# Minibinder variants against a squalene cyclase N-terminal domain-containing protein

The target was a squalene cyclase N-terminal domain-containing protein from lamiids.

Target sequence: MDDGRITISAYDTAWIALIEDVNGSDNPQFPSSLQWIIDNQLPDGSWGEAHFCPYDRLLNTLACVIALKSWTTHEDKIAEGIAIIKTLLDMCKLENVESMICGFEVIFPALLERARNLGIEIPSDTPFVKEICAARDLKFERCSNRSKISLVCASREKL

Starting binder: MTKEEEYEIAKKIIEKQLKKNLTSEEKRFLEDLLEFAEEEFKKGKKKRFLLVDVAQLIIIFLN

The predicted pose of the binder on its target:
């Protein structure tokens, strides 16, 4: 993945780490991405850039925890990540929406659904989570598939 | 990894999903995603990795 394109985030690395071997083995297609996640957990149990933004840190950490849980590896790191996710979620307030990264309302509900399916316990019955999920539903209510694809990819094309 | 190699892997990921037991809506989404991946590959000037987009879209919409 080092071909002169920009360095991908912990969040992007987690998506790559989730890809199963396309030839059918029960192994990651990109084991170096999974290894990076293992090696780069921050001291507080989170993942992300040095500059702290609770929305960004929440997405990065949740995606990395999902990746580790999906491969059933490093349970201690998963537990630390879950603990800090609960703290980060308490920091995310609707009045600070301008600090929210682009596409948060599309991505965060999807990560919560995946975490739930993996048995990861994250509080989701809060006003913040309900408002974000409602915002996603509204945004997708009348979207074609191509519009949904464009929406998600535009949130990634900021750079 | 070359952009050609990345595109071939992206296609295989989508095709693996298409072999699953899918609703008509999910199948149409994956077919549209194949077209998107081809279009993005042909453009050639993407700063972000196609694989990130494809993996992300599958998880967001096929979960």
């Amino acid at each position: 993945m080092d071909d002169g394109r920009i360095t991908i985030s912990a969040y992007d690395t987690a998506w790559i780490a989730l890809i199963e071997d396309v030839n059918g083995s029960d192994n990651p297609q990109f084991p170096s991405s999974l290894q990076w996640i293992i090696d780069n957990q921050l001291p507080d149990g989170s993942w992300g850039e040095a500059h702290f933004c609770p929305y960004d840190r929440l997405l990065n950490t949740l995606a990395c925890v999902i990746a580790l849980k999906s491969w059933t590896t490093h349970e201690d790191k998963i537990a630390e990540g879950i603990a800090i996710i609960k703290t980060l979620l308490d920091m995310c307030k609707l009045e600070n929406v301008e600090s929210m990264i682009c596409g948060f309302e599309v991505i965060f509900p999807a990560l919560l659904e995946r975490a739930r399916n993996l048995g990861i316990e994250i509080p989701s019955d809060t006003p913040f989570v309900k408002e974000i999920c409602a915002a996603r539903d509204l945004k997708f209510e009348r979207c074609s598939n191509r519009s949904k694809i464009s929406l998600v990819c535009a949130s990634r094309e900021k750079l | 990894m070359t952009k050609e190699e990345e595109y071939e892997i992206a296609k295989k990921i989508i095709e693996k999903q298409l072999k699953k037991n899918l609703t008509s809506e999910e199948k149409r989404f994956l077919e549209d995603l194949l077209e998107f991946a081809e279009e993005e590959f042909k453009k050639g000037k993407k700063k972000r990795f196609l694989l990130v987009d494809v993996a992300q879209l599958i998880i967001i919409f096929l979960n």

All structures and effects on binding described here came from computation, and none was measured.

1. Alanine in place of Lys3, tyrosine in place of Leu33 and leucine in place of Ile60 were predicted to be tolerated. On the binder's third helix, Leu60 kept isoleucine's contacts with the target's Val106, Ala110 and Val152, adding Ile107 and a backbone hydrogen bond to Arg136. Tyr33 rested on target Ile149, while Ala3 lost target Arg5. With no net gain, the starting binder remained the running best.

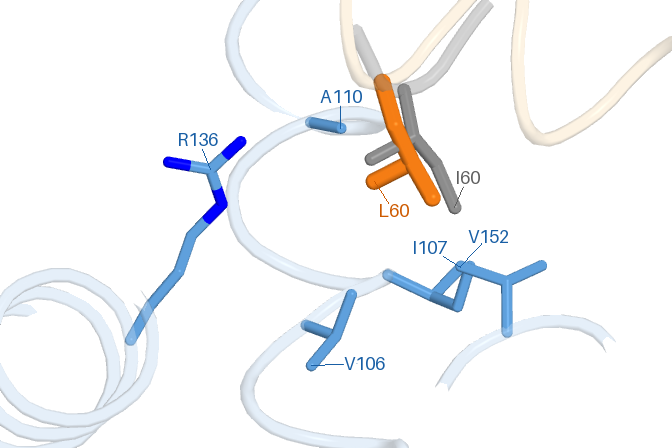
Leucine (orange) in place of Ile60 (gray), with target Val106, Ile107, Ala110, Arg136 and Val152 (blue). Here and below, any dashes link polar atoms that lie close in one sampled model; some don't hold up in repeat predictions, and the text doesn't count them.

2. Valine in place of Met1, with leucine in place of Phe36, was predicted to be damaging. The binder's first residue lost target Phe30, and Leu36, on the second helix, kept target Ile149 but no longer reached Cys153. Either shorter side chain could have been responsible.

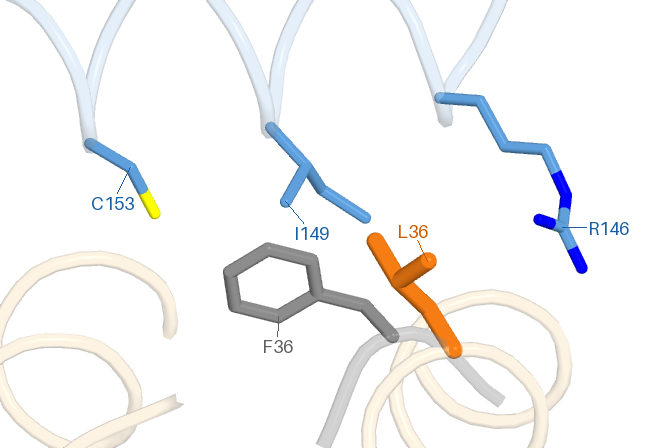
Leucine in place of Phe36, with target Arg146, Ile149 and Cys153.

3. Tryptophan in place of Phe29, threonine in place of Asp32 and methionine in place of Phe61 were predicted to be severely damaging. The original residues had covered the target's helical surface from Phe140 to Val152, with the aspartate hydrogen-bonded to Asn145. The variant could not be placed reliably, so there were no new contacts to explain the loss.

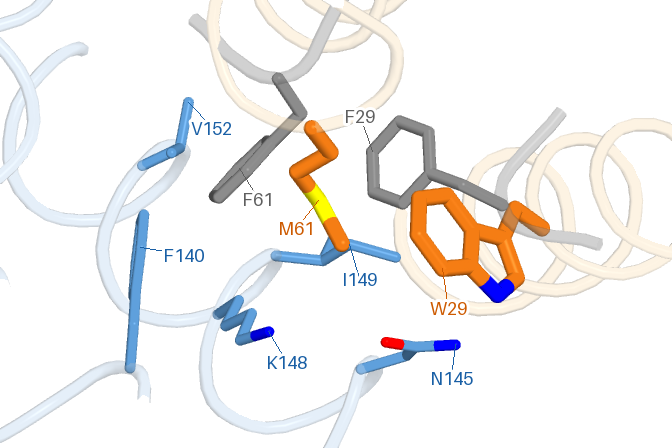
Methionine in place of Phe61 and tryptophan in place of Phe29, with target Phe140, Asn145 and Lys148.

4. With phenylalanine in place of Leu33 and alanine in place of Leu57, the predicted effect was severely damaging. The binder shifted, bringing Phe33 against target Gly103 and Val106. Leu57 had lain against target Ile149 and Val152, whereas alanine made no lasting contact. Losing that hydrophobic support, adding bulk at 33, or both may have unseated the binder.

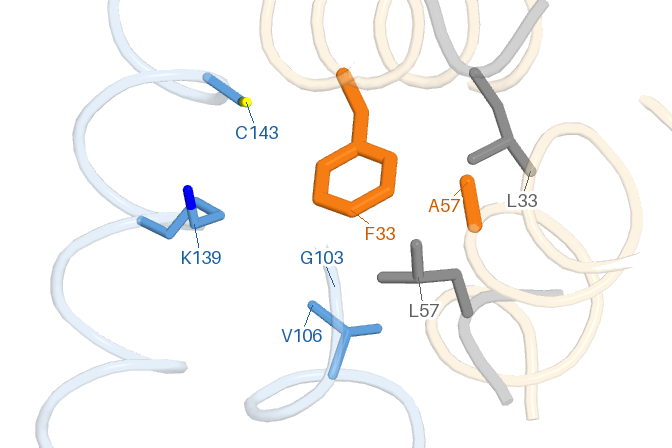
Alanine in place of Leu57 and phenylalanine in place of Leu33, with target Gly103 and Val106, the old binder overlaid on the new pose.

5. Leucine in place of Glu6, tyrosine in place of Phe36 and glutamine in place of Glu39 were computed to be tolerated. The glutamates' salt bridges to target Arg5 and Arg146 disappeared, suggesting that neither was essential. Tyr36 still spanned target Ile149 and Cys153, which the smaller leucine had not.

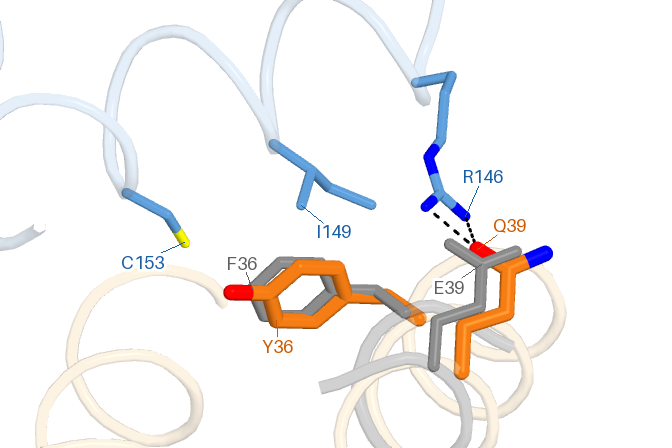
Tyrosine in place of Phe36 and glutamine in place of Glu39, with target Arg146, Ile149 and Cys153.

6. Serine in place of Asp32, leucine in place of Lys46 and asparagine in place of Ile59 were predicted to be tolerated. Ser32 lost the hydrogen bond to target Asn145, and Leu46 the salt bridge to target Glu157. Asn59 stayed on target Trp15, left Leu18 and hydrogen-bonded to Arg114, possibly offsetting those losses.

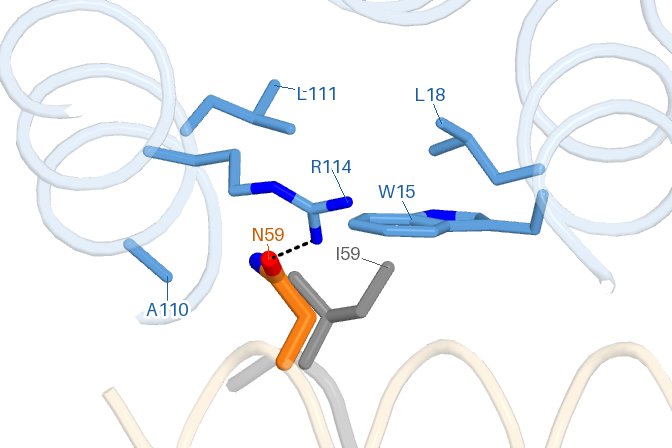
Asparagine in place of Ile59, with target Trp15, Leu18 and Arg114.

7. Tryptophan in place of Lys3, glutamine in place of Lys47 and arginine in place of Gln56 were tolerated in the prediction. Neither Trp3 nor Gln47 engaged the target steadily. Arg56 traded a hydrogen bond with target Tyr11 for one with the backbone of Val152. It kept glutamine's packing, though its positive charge sat near target Arg156.

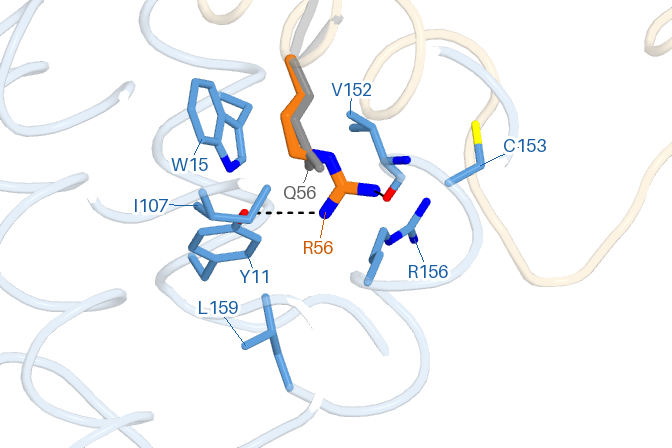
Arginine in place of Gln56, with target Tyr11, Trp15, Val152 and Arg156.

8. Putting methionine in place of Phe29 and leucine in place of Phe49 was predicted to be tolerated. The flexible, nonpolar Met29 covered target Asn145 and Ile149 as the ring had. Leu49 left target Arg5 and Ile8 and only grazed Ile16 and Arg156, so the ring at 49 apparently contributed little.

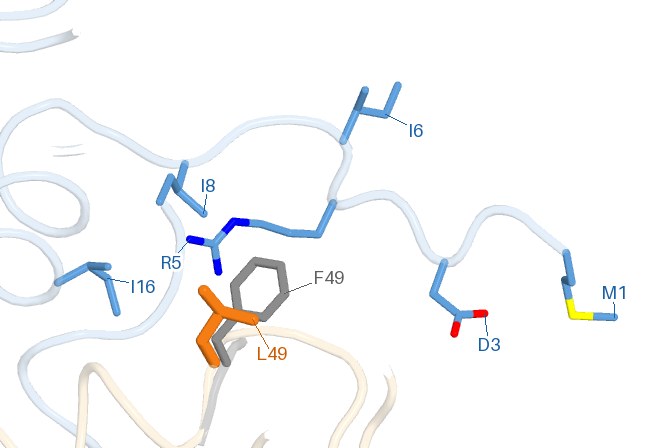
Leucine in place of Phe49, with target Arg5, Ile8 and Ile16.

9. Leucine in place of Arg28 and tryptophan in place of Asp32 were predicted to be highly damaging. No dependable complex emerged. Arg28 had only brushed target Asn145, whereas Asp32 had hydrogen-bonded to it. Since serine had given up that bond harmlessly, tryptophan's bulk or the mutation at 28 seemed a likelier cause.

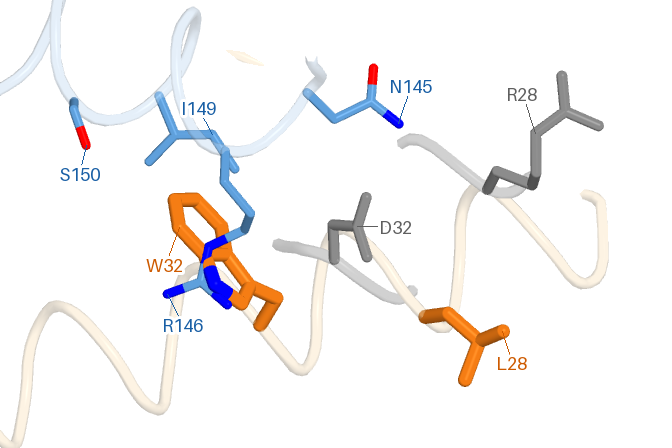
Tryptophan in place of Asp32 and leucine in place of Arg28, overlaid on the earlier pose, with target Asn145 and Arg146.

10. Tyrosine in place of Phe49, alongside leucine in place of Gln56, was modelled as tolerated. Tyr49 scarcely reached target Arg156. Leu56 could not hydrogen-bond to target Tyr11 but nestled among Trp15, Ile107, Val152 and Arg156, where nonpolar contact may have compensated.

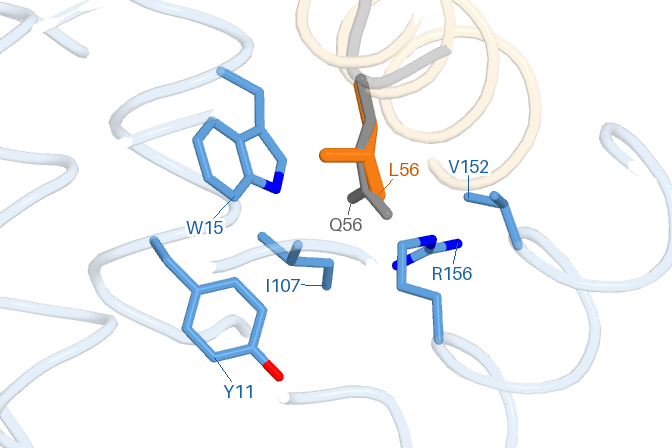
Leucine in place of Gln56, with target Tyr11, Trp15, Ile107 and Val152.

11. Tyrosine in place of Lys46 and histidine in place of Phe49 were predicted to be tolerated. The binder's loop again gave up its salt bridge to target Glu157, and His49 met target Ile6 instead of Arg5 and Ile8. Neither original side chain appeared necessary.

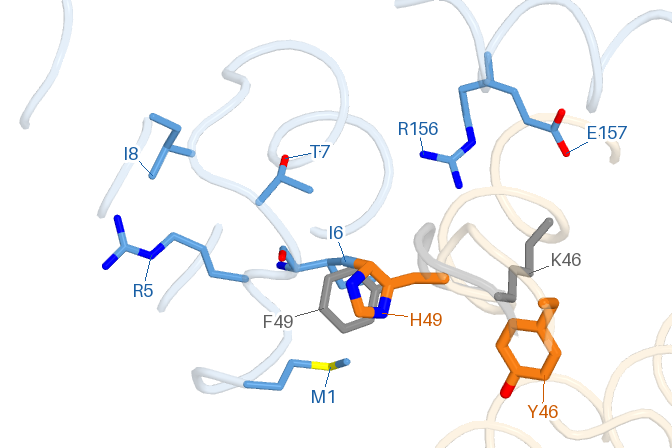
Histidine in place of Phe49 and tyrosine in place of Lys46, with target Arg5, Ile6 and Glu157.

12. For leucine in place of Arg28, lysine in place of Leu51 and asparagine in place of Phe61, the predicted effect was severely damaging. The binder's position became uncertain. Leu51 had touched target Ile19 and Phe30, and Phe61 target Phe140, Lys148 and Val152. Polar replacements plausibly suited these largely greasy patches poorly, although Leu28, shared with variant 9, could also have mattered.

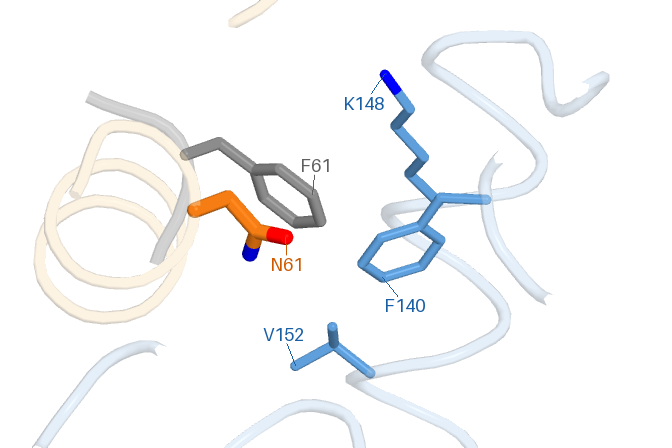
Asparagine in place of Phe61, overlaid on the earlier pose, with target Phe140, Lys148 and Val152.

13. Valine in place of Ile13, isoleucine in place of Asp53 and phenylalanine in place of Ile59 were predicted to be advantageous. Phe59 retained target Trp15, Leu18 and Arg114 and extended to Ile66, Ala110 and Leu111. Ile53 kept target Cys153 and added Arg156, while Val13 drew back from target Ile19. Fuller occupation of the hydrophobic pocket around Phe59 was a plausible reason, but no mutation was tested alone. This variant became the running best.

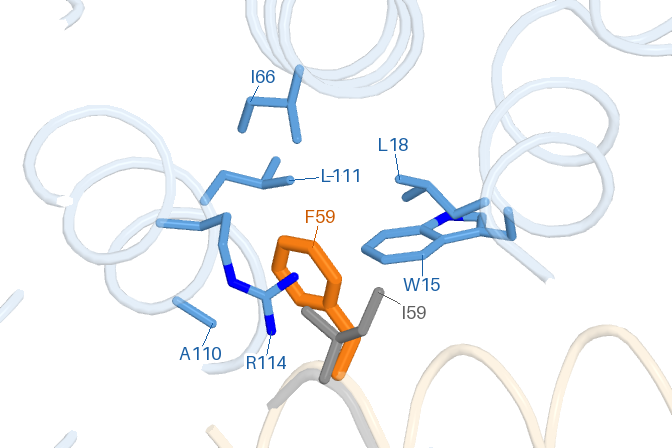
Phenylalanine in place of Ile59, with target Trp15, Leu18, Ile66, Ala110, Leu111 and Arg114.

14. On that background, threonine in place of Ile9 and glutamate in place of both Leu33 and Leu51 were predicted to be severely damaging. The binder sat differently, with Thr9 on target Gln29 and Phe30 and Glu33 salt-bridged to target Arg156. Leu51 had covered target Ile16, Ile19 and Phe30, but Glu51 lay near target Asp12, probably exchanging hydrophobic contact for repulsion.

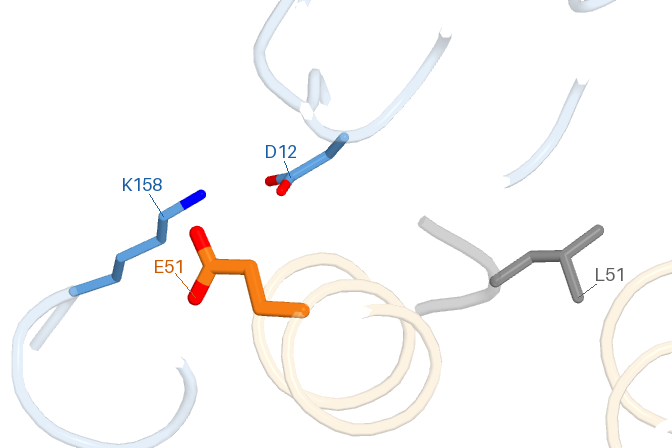
Glutamate in place of Leu51, with target Asp12 and Lys158, the old binder overlaid on the new pose.

15. Isoleucine in place of Lys16, lysine in place of Leu33 and leucine in place of Phe49 were computed to be highly damaging. No trustworthy arrangement was found. Lys16, on the first helix, had formed a salt bridge to target Glu20 and a hydrogen bond to the Asp21 backbone, both impossible for an isoleucine side chain. A new charge beside target Ile149 may also have hurt, whereas Leu49 had earlier been tolerated.

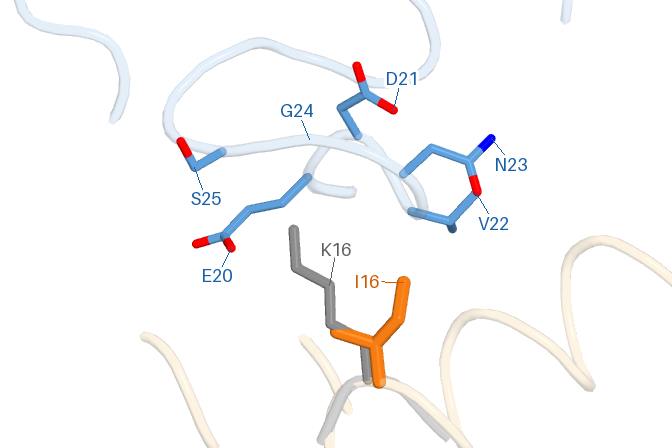
Isoleucine in place of Lys16, overlaid on the earlier pose, with target Glu20, Asp21 and Val22.

16. Leucine in place of both Phe36 and Phe49, with arginine in place of Gln56, was predicted to be damaging. Arg56 lost the hydrogen bond to target Tyr11 but paired with Asp12, and Leu49 moved from target Ile6 and Thr7 to Ile8. Leu36 again fell short of target Cys153 and was the likeliest cause, since the other mutations had been tolerated in earlier combinations.

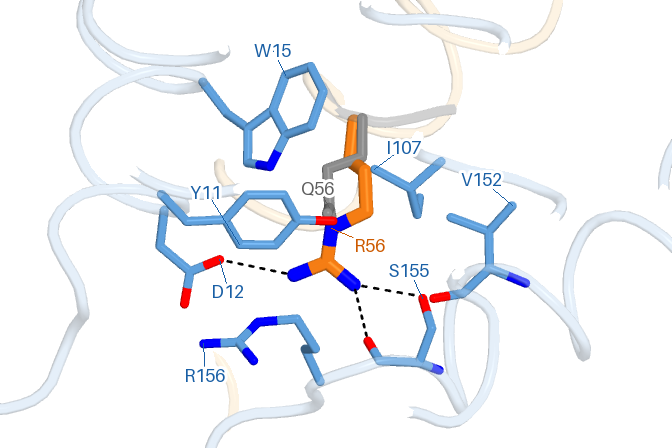
Arginine in place of Gln56, with target Tyr11, Asp12, Trp15 and Val152.

17. Leucine in place of Phe29, isoleucine in place of Ala55 and proline in place of Ile60 were damaging in the prediction. Leu29 lost target Ile149, while Ile55 kept alanine's partners, target Trp15 and Ile19. Pro60 abandoned the target's Val106, Ile107, Ala110 and Val152. Lacking a backbone amide hydrogen, proline may also have distorted the end of the helix.

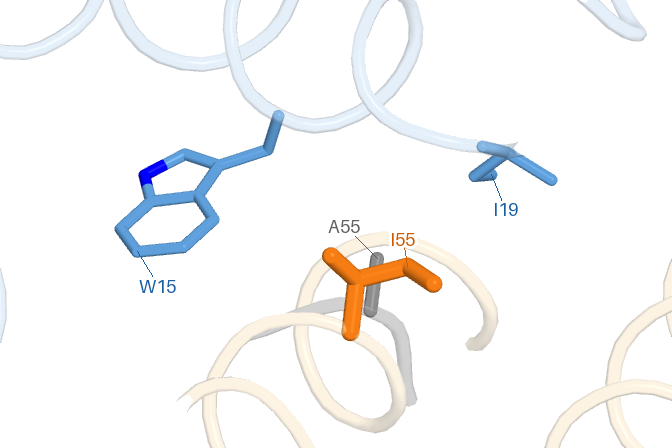
Isoleucine in place of Ala55, with target Trp15 and Ile19.

18. Alanine in place of Lys47 and aspartate in place of Phe49 were predicted to be advantageous. Position 47 had no persistent target contact before or after. Asp49 exchanged the ring's contacts with target Ile6 and Thr7 for a salt bridge to Arg156, which probably outweighed the nearby negative charge of target Asp12. Both mutations were carried into the running best.

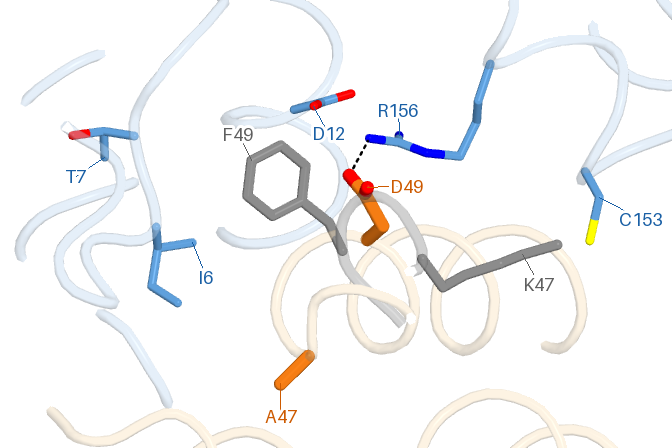
Aspartate in place of Phe49 and alanine in place of Lys47, with target Ile6, Asp12 and Arg156.

19. Alanine in place of Ile9 and glutamate in place of Gln56 were predicted to be severely damaging. Ala9 lost most of isoleucine's contact with target Gln29 and Phe30. Glu56 kept the hydrogen bond to target Tyr11 and gained a salt bridge to Arg156, so its contacts did not explain the drop. Lost packing at 9, or the cost of partly burying an acid, might have.

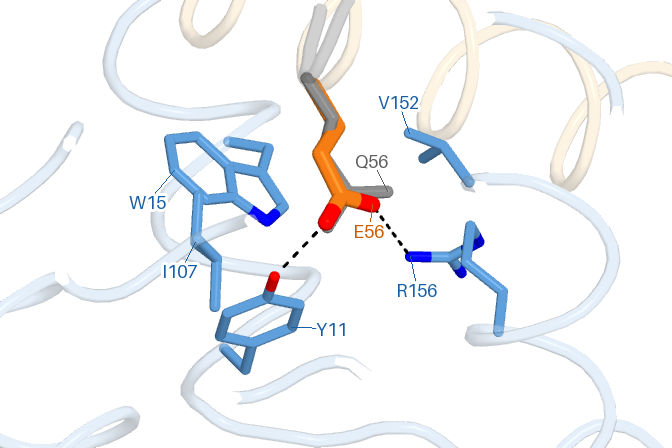
Glutamate in place of Gln56, with target Tyr11, Trp15 and Arg156.

Variant 18 was the best design overall, predicted to be far better than the start. Its new residues were Val13, Ala47, Asp49, Ile53 and Phe59.

Final binder: MTKEEEYEIAKKVIEKQLKKNLTSEEKRFLEDLLEFAEEEFKKGKKARDLLVIVAQLIFIFLN

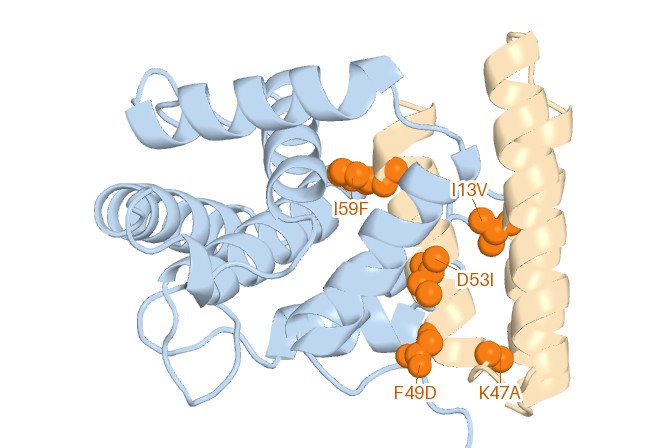
The final complex, with the target pale blue, the binder pale orange and side chains differing from the start as orange spheres.

The predictions favored a largely hydrophobic face on the binder's third helix. Leu51 lay on target Ile16, Ile19 and Phe30, Val52 and Ala55 on target Trp15, and Leu57 on target Ile149 and Val152. Isoleucine or leucine suited position 60 beside target Val106, and Phe61 covered target Phe140. The advantageous combinations included an aromatic ring at 59, in the pocket by target Trp15 and Leu111, and isoleucine at 53 or aspartate at 49, both beside target Arg156. Position 56 accepted glutamine or leucine, and arginine in one of its two settings.

On the binder's other helices, the predictions favored an aromatic residue at 36 that reached target Cys153, a sizeable nonpolar residue at 9 against target Phe30, and Lys16 paired with target Glu20. Salt bridges from binder positions 6, 39 and 46 appeared dispensable. The changes to avoid, all inferred from combined mutations, were charge at 33 or 51, loss of the ring at 36 or 61, alanine at 9 or 57, leucine at 28, tryptophan at 32, glutamate at 56 and proline at 60.